The target is the beta subunit of a C-deglycosylation enzyme from Spirosomataceae.

Target sequence: MYEKYMIVPERAKKTEKGFEIGARLPYYRGVSLSMVEEIEVSLDGETLPQSDVAITVHGNTYNLEQRENETDDRWEMGEVATLSVAKAGDLSAGEHTIGLKINLRIGYMPFPSIRVFEKKVNF

Starting minibinder: PPKLEVDLPEKEFFSYMGRMRKAMDNGDRKELAEVVEEFFKKIQEEAETKKSLERIKRFWPKIQRALRAGVSLESIMQRIFDFAMQ

The predicted pose of the binder on its target:
């Protein structure tokens, strides 16, 4: 049910350096960006380097290292963040399968919150 | 597990989730129970398959019992969220 809202295909587009997709937080409370342990994006079954993924919230863009140190800016429930992915080579027009893994460190939980989603999008 | 197939507009879904989270944050057990009842009635009405409807009908009484038993509102919200993520 909620899984279908996680990858936002309406924000999918090619960019100069790769592509963008929209993503929602898989949690019912907001998290600081430093609580986001992993953002893993795959394209047609190929996992892309996490160092090539940046997140934009509230007009601010954070690469992996910047996100890890950002304790003040937050990703909120229902809020659509932009994931910008660097990928060399041509991205064919048409349908592609996006995989998304979000790993959250929730302070009171003994294990990480890991959720995985997949959706077909068009570029 | 199979996905829950429910025809619920995005705006309505996040409205329910937002109202539940606010009730939880305020410690308002009565408001949470009211919103949760509205949500479960709505998703039963909008279930797209018999299998999804049966899963909702099996889950809803468990939430009702937990609410009556005084289970923490955070635990209630977590259980509903985990169910909705399917």
């Amino acid at each position: 049910m909620y899984e279908k809202y996680m990858i936002v295909p309406e924000r999918a587009k090619k960019t100069e350096k790769g592509f963008e997709i929209g993503a929602r937080l898989p949690y019912y409370r907001g998290v600081s960006l430093s609580m986001v342990e992993e953002i893993e994006v795959s394209l047609d079954g190929e996992t892309l380097p996490q160092s090539d993924v940046a997140i934009t919230v509230h007009g601010n863009t954070y690469n992996l290292e910047q996100r890890e140190n950002e304790t003040d800016d937050r990703w909120e429930m229902g809020e659509v963040a932009t994931l910008s992915v660097a990928k060399a080579g041509d991205l064919s027009a048409g349908e592609h399968t996006i995989g998304l893994k979000i790993n959250l460190r929730i302070g009171y939980m003994p294990f990480p919150s890991i959720r995985v989603f997949e959706k077909k999008v068009n570029f | 597990p199979p996905k829950l197939e429910v025809d619920l507009p995005e705006k309505e879904f996040f409205s329910y989730m937002g109202r539940m989270r606010k009730a939880m944050d305020n410690g308002d057990r009565k408001e949470l129970a009211e919103v949760v009842e509205e949500f479960f009635k709505k998703i039963q009405e909008e279930a797209e398959t018999k299998k999804s409807l049966e899963r909702i009908k099996r889950f809803w009484p468990k939430i009702q019992r937990a609410l009556r038993a005084g289970v923490s509102l955070e635990s209630i919200m977590q259980r509903i969220f985990d169910f909705a993520m399917q």

Every structure and outcome here is a computer's prediction of the interface, and none comes from a laboratory measurement.

With the starting minibinder as the template, the design to beat, what does Q78I+A84F+M85Y do?

Prediction: The mutant is computed to be strongly unfavorable. All three positions lie in binder helix 4. In the template, Q78 hydrogen-bonds to target Y28, A84 makes a backbone hydrogen bond with target Y2, and M85 nestles against target Y2, P26, R115 and F117. The mutant cannot be placed reliably on the target. The two new rings may crowd a close fit, but no single edit can be blamed.

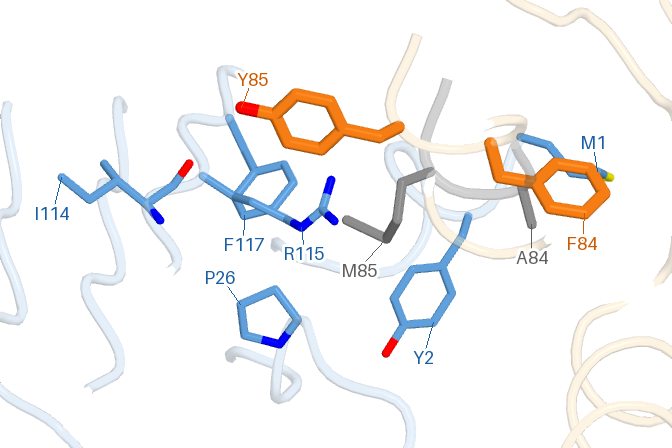
M85Y and A84F laid onto the earlier pose near target M1, Y2, P26, R115 and F117, with old side chains gray, new ones orange and target residues blue. These views use one predicted model apiece and draw its polar contacts as dashes; the text follows the consensus of the predictions, so the two can differ.

How does R58K+Q78H+A84M compare with the template?

Prediction: This combination is computed to be favorable and becomes the template. M84 keeps the backbone hydrogen bond to target Y2, adds one to target M1, and rests against Y2. H78 still lies on target Y28 but loses glutamine's hydrogen bond, while position 58, in helix 3, has no lasting contact before or after. A flexible methionine reaching farther than alanine is a plausible source of the gain, though the edits are not tested separately.

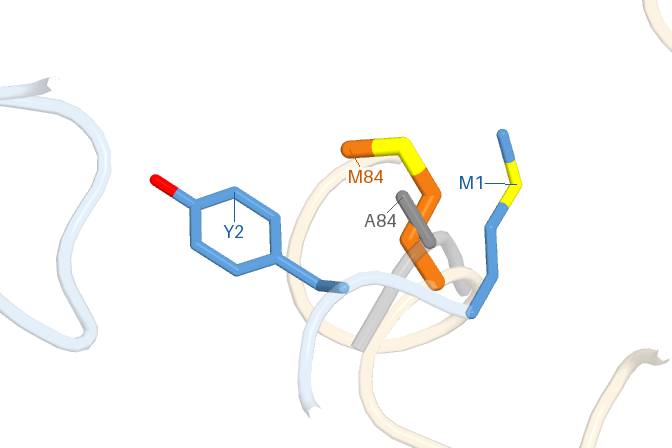
A84M beside target M1 and Y2.

What follows from F13Y+D82Y+M84L?

Prediction: The result is computed to be highly unfavorable, and the template stands. F13, in binder helix 1, sits against target M1, Y2 and Y5, D82 forms a salt bridge with target R115, and M84 adjoins target M1 and Y2. The mutant has no trustworthy pose. A hydroxyl in a hydrophobic cluster, a missing negative charge and a branched replacement for methionine could each contribute.

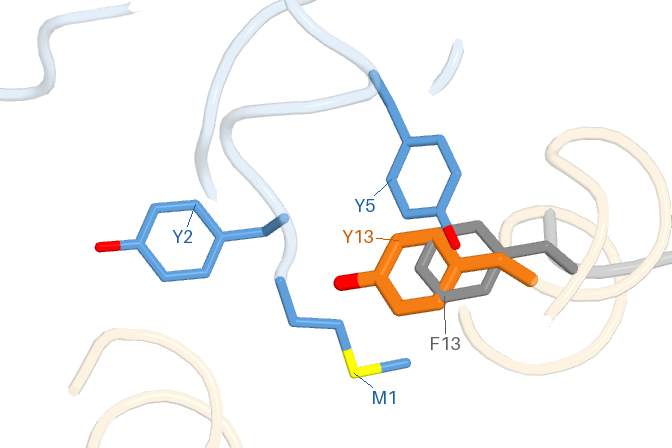
F13Y with target M1, Y2 and Y5.

What happens with F14I alone?

Prediction: This one edit is computed to be strongly unfavorable and is dropped. From helix 1, F14 touches target Y2, Y5, R24 and G78, whereas I14 reaches only R24. More distant contacts go too, including the backbone hydrogen bond from binder L4 to target M1 and the salt bridge from binder D25 to target R29. Hydrophobicity alone seems insufficient here: a broad, flat ring probably spans a surface that a short, branched side chain cannot.

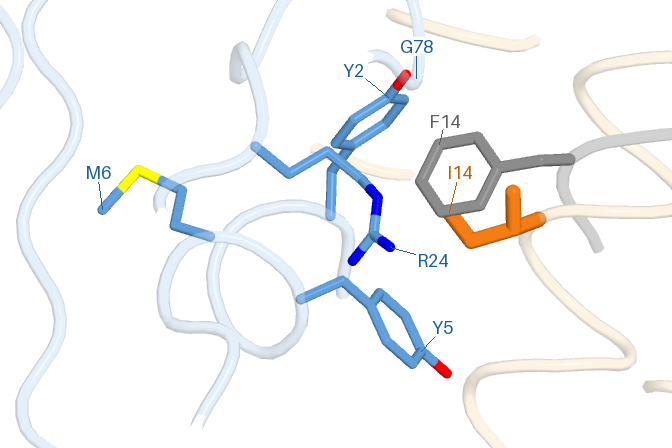
F14I among target Y2, Y5, R24 and G78.

What is the effect of D82E, in helix 4?

Prediction: D82E is computed to be favorable and joins the template. Both acids form a salt bridge with R115, on a target strand, and binder M85 now also touches target E3. Glutamate carries the same charge one methylene farther out, which may let the pair meet comfortably while the end of the helix settles against the target.

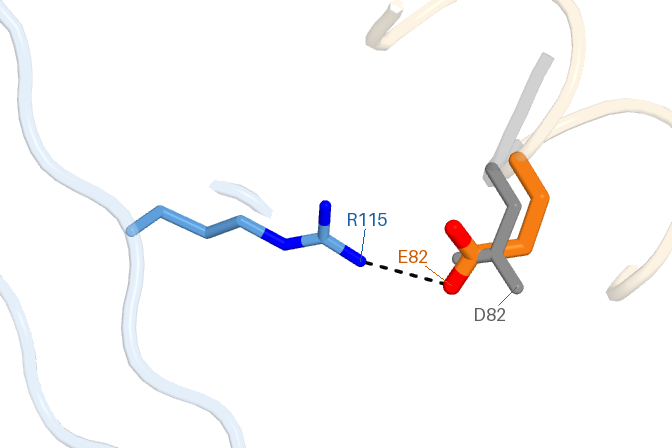
D82E with target R115.

How does L8M+S52Q+E74D fare?

Prediction: The set is computed to be very unfavorable, so none of it is kept. L8, in the binder's opening loop, touches target M1 and makes a backbone hydrogen bond to target Y5, but M8 only grazes Y5. D74, in helix 4, preserves glutamate's contacts with target Y28 and R29, and position 52, in helix 3, stays out of steady contact. Binder I43 also loses target M1, and binder M85 loses target P26 and F117. Looser hydrophobic packing may explain the decline, though its origin among the edits is uncertain.

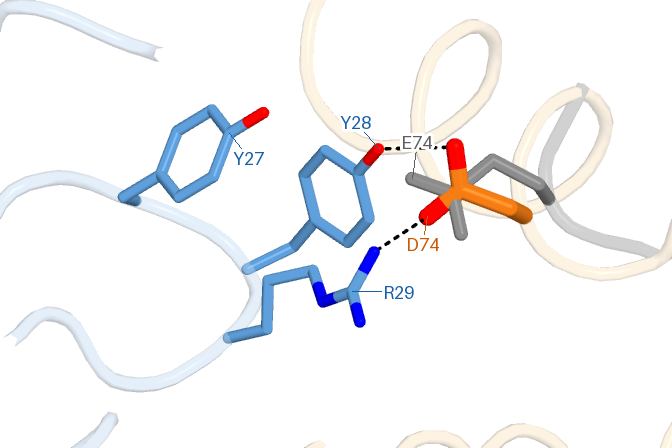
E74D near target Y27, Y28 and R29.

What does V6F+F81Y+E82N do to the interface?

Prediction: A large unfavorable change is computed, and the template is retained. V6, in the opening loop, touches target M1 and makes a backbone hydrogen bond to target K4. F81, in helix 4, lies against target Y2, P26, Y27 and Y28, and E82 pairs with target R115. No dependable pose emerges for the mutant. Extra bulk at 6, a hydroxyl at 81 and the lost charge at 82 are all possible causes.

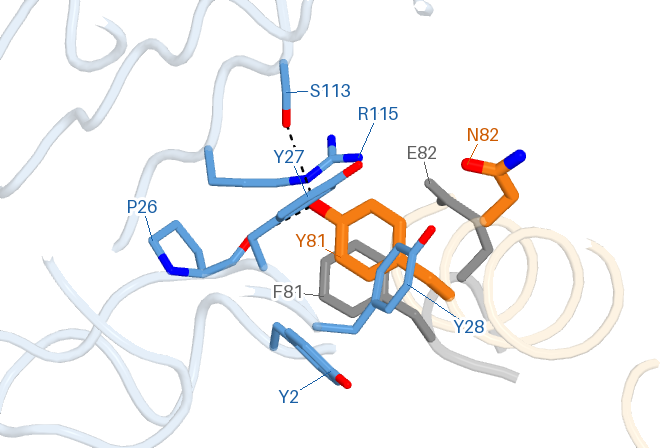
F81Y and E82N with target Y2, P26, Y27, Y28 and R115.

What comes of E10R, in helix 1?

Prediction: Reversing this charge is computed to be severely unfavorable, and the edit is discarded. E10 lies against target Y5 and R24 and forms a salt bridge with R24. With R10, the binder no longer takes up a clear position on the target. The likely reason is that arginine replaces an attraction to R24 with a repulsion.

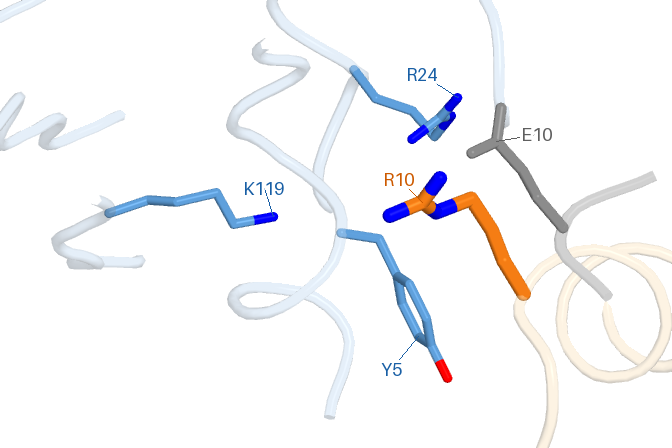
E10R near target Y5, R24 and K119.

How does the template respond to F14Y+R21F+E82F?

Prediction: These edits are computed to be strongly unfavorable together and are left behind. The template's F14 covers target Y2, Y5, R24 and G78, its R21 leans from helix 1 onto target R29 and M77, and its E82 pairs with target R115. The mutant's pose is too uncertain to read. Phenylalanine at 82 cannot form a salt bridge, and a hydroxyl at 14 may lack room, but their effects cannot be separated from that of R21F.

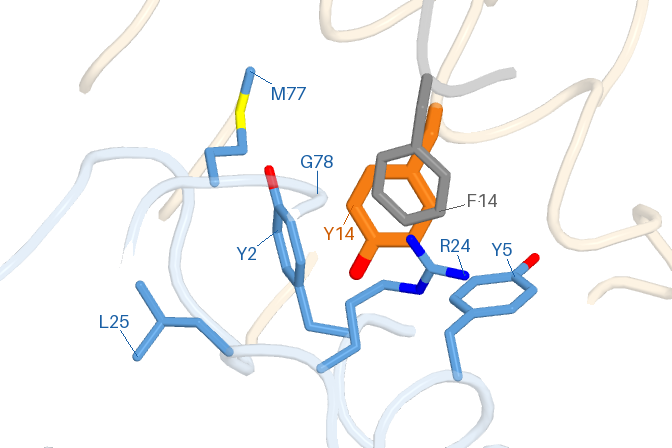
F14Y among target Y2, Y5, R24, M77 and G78.

What is expected from L8Y+F14L+F81E?

Prediction: The mutant is computed to be highly unfavorable, leaving the template in place. It has no reliable pose, so only the old contacts offer clues. Binder F14 and F81 both touch target Y2, and this mutant removes both rings while enlarging L8 beside target M1 and Y5. A carboxylate at 81 would seem poorly suited to the surrounding target proline and tyrosines, and leucine at 14 may cover too little surface.

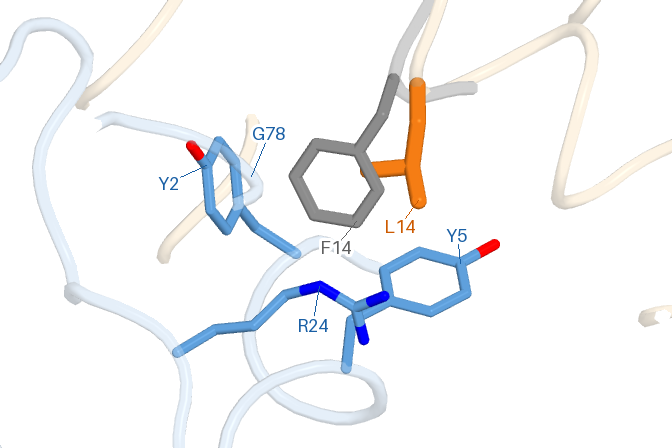
F14L laid onto the earlier pose, with target Y2, Y5, R24 and G78.

What does E10D+E31L+R79Q bring?

Prediction: The three edits are computed to be favorable as a group and pass into the template. D10 retains glutamate's packing against target Y5 and R24 and its salt bridge with R24. Positions 31, in helix 2, and 79, in helix 4, make no steady target contact in either design. The contacts therefore do not explain the gain, although they show that the shorter acid can still reach R24.

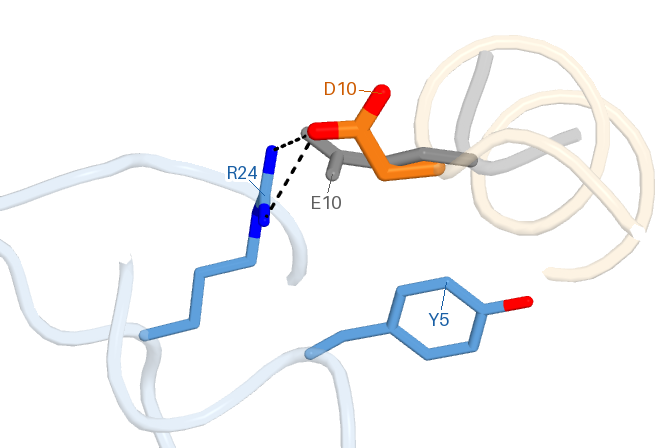
E10D with target Y5 and R24.

What happens when the only edit is E82R?

Prediction: E82R is computed to be strongly unfavorable and is not adopted. The salt bridge to target R115 disappears, and R82 finds no stable partner. Binder R21 gains contact with target R29, but binder K3 loses target E3, and binder L8 and I43 lose target M1. Facing R115 with a like charge probably unsettles the interface well beyond position 82.

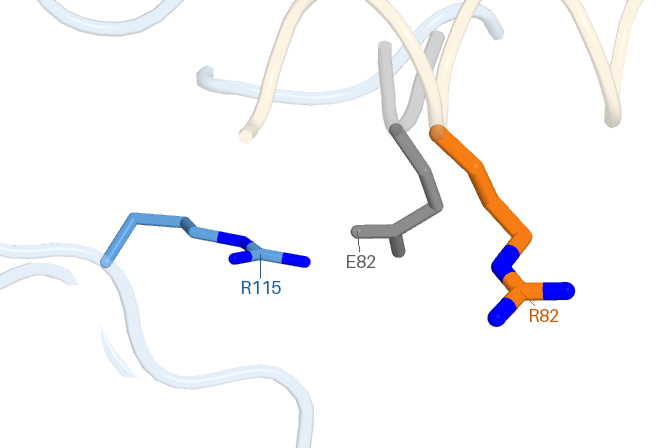
E82R and target R115.

What is the effect of D25S, in helix 1?

Prediction: This edit is computed to be about neutral, and the template keeps D25. Aspartate forms a salt bridge with R29, in a target loop, whereas serine has no lasting contact. The bridge evidently adds little, perhaps because binder E74 also pairs with R29. A salt bridge in a structure need not be one that the design depends on.

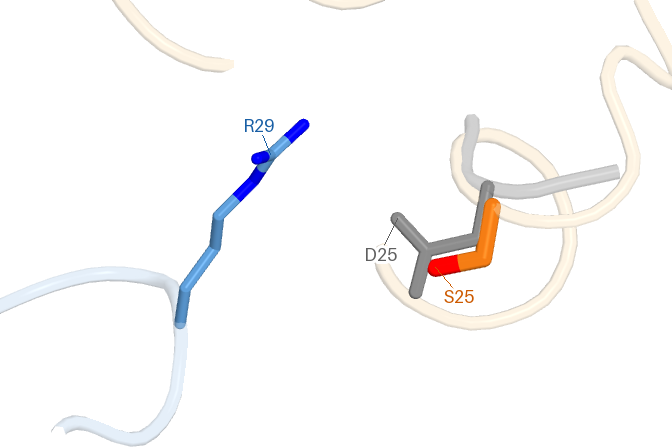
D25S and target R29.

How does L8D+E82Q+M84V turn out?

Prediction: The outcome is computed to be very unfavorable, and the template is unchanged. Binder L8 and M84 both lie against target M1, with M84 also touching target Y2, while E82 pairs with target R115. The mutant yields no credible pose. Aspartate at 8 and the shorter valine at 84 may weaken the hydrophobic cover around M1, and glutamine has glutamate's length without its charge. Any of these could matter.

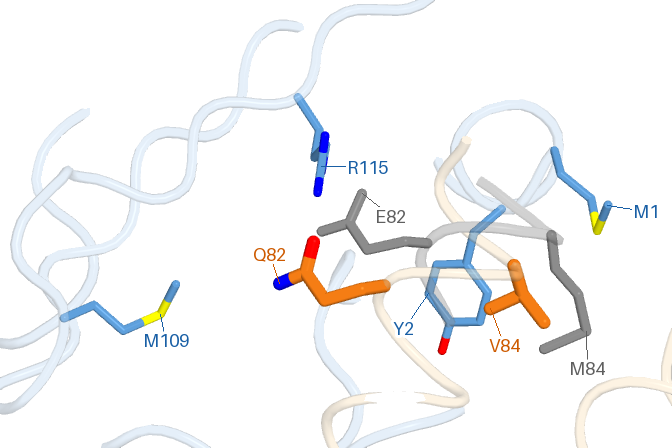
M84V and E82Q with target M1, Y2 and R115.

What results from L4I+L8F+D10Y?

Prediction: This mutant is computed to be strongly unfavorable and is set aside. In the opening loop, I4 touches target M1 as leucine does, while F8 keeps the backbone hydrogen bond to target Y5 but loses M1. Y10 still lies against target Y5 and R24, without the salt bridge. Binder F39 also loses target M1, and binder M17 and M84 lose target Y2. These losses appear to outweigh a new salt bridge from binder K3 to target E3 and a backbone hydrogen bond from binder Q86 to target M1.

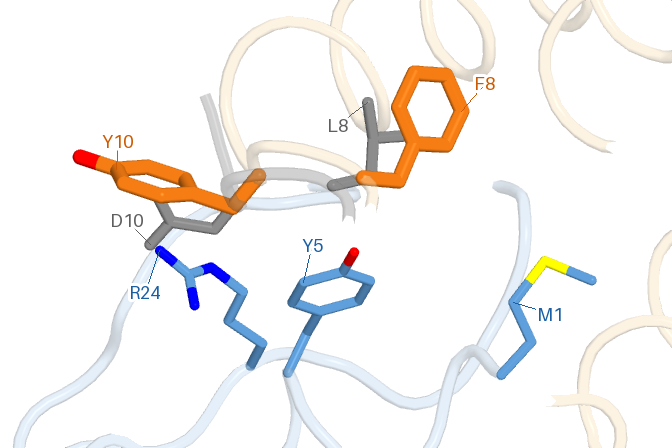
D10Y and L8F with target M1, Y5 and R24.

What does D25E do?

Prediction: Essentially no change is computed, so D25 stays. The longer acid only brushes target R29 and no longer forms the salt bridge. Binder R21 picks up contact with R29 as binder M24 gives it up. As with serine, losing this bridge costs little, which suggests that position 25 is tolerant.

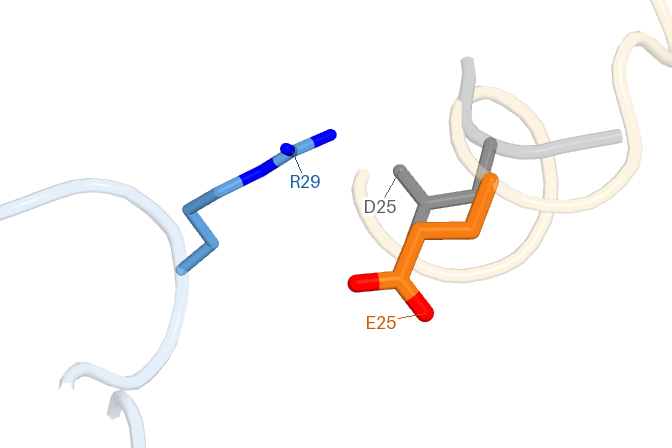
D25E beside target R29.

What follows from M77V+F81L+M85N, all in binder helix 4?

Prediction: The combination is computed to be highly unfavorable and is not carried forward. The binder shifts on the target, and V77 loses methionine's contact with target Y28. L81 gives up target P26 and Y27, instead touching target Y28 and M77 and making a backbone hydrogen bond to target Y2. N85 contacts target Y2, Y27, Y28 and R115 but leaves E3, P26 and F117. Despite some new contacts elsewhere, binder L4 and L8 lose target M1, and binder F14 loses target Y2. The smaller side chains probably cannot fill the surface that holds the original pose.

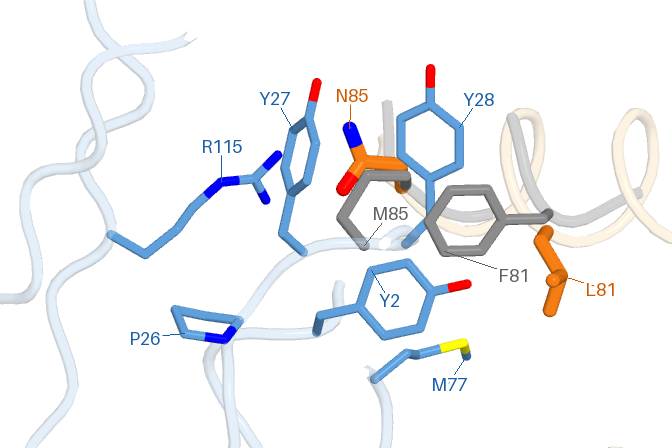
M85N and F81L with the old binder laid onto the new pose, near target Y2, P26, Y27, Y28, M77 and R115.

The best design carries E10D+E31L+R58K+Q78H+R79Q+D82E+A84M. It is computed to be far more favorable than the starting minibinder, and its interface is predicted with confidence.

Final sequence: PPKLEVDLPDKEFFSYMGRMRKAMDNGDRKLLAEVVEEFFKKIQEEAETKKSLERIKKFWPKIQRALRAGVSLESIMHQIFEFMMQ

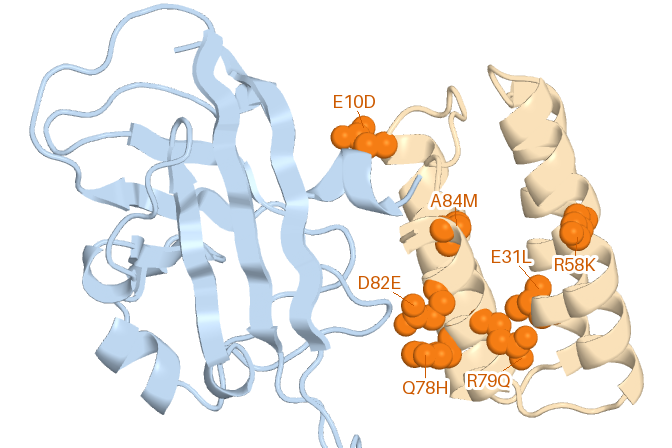
The final complex, with the target pale blue, the binder pale orange and side chains that differ from the start shown as orange spheres.

Against this target, the predictions favor a close hydrophobic fit around its N-terminal M1, Y2 and Y5 and its loop from P26 to Y28. Binder L4, V6, L8, F39, I43 and M84 surround target M1, phenylalanines at 13, 14 and 81 meet the target's tyrosines, and methionines at 17, 77 and 85 extend the packing. The evidence is clearest for F14, since it alone among these is edited in isolation.

The predictions also favor acids at binder 10 and 82, facing target R24 and R115. Either acid serves at 10, and glutamate is preferred at 82. Binder E74 pairs with target R29, while the bridge from position 25 appears dispensable. The changes to avoid are a positive charge at 10 or 82, a short branched side chain at 14, and, on the weaker evidence of combined edits, shrinking or adding polarity to the large hydrophobic residues at the heart of the interface.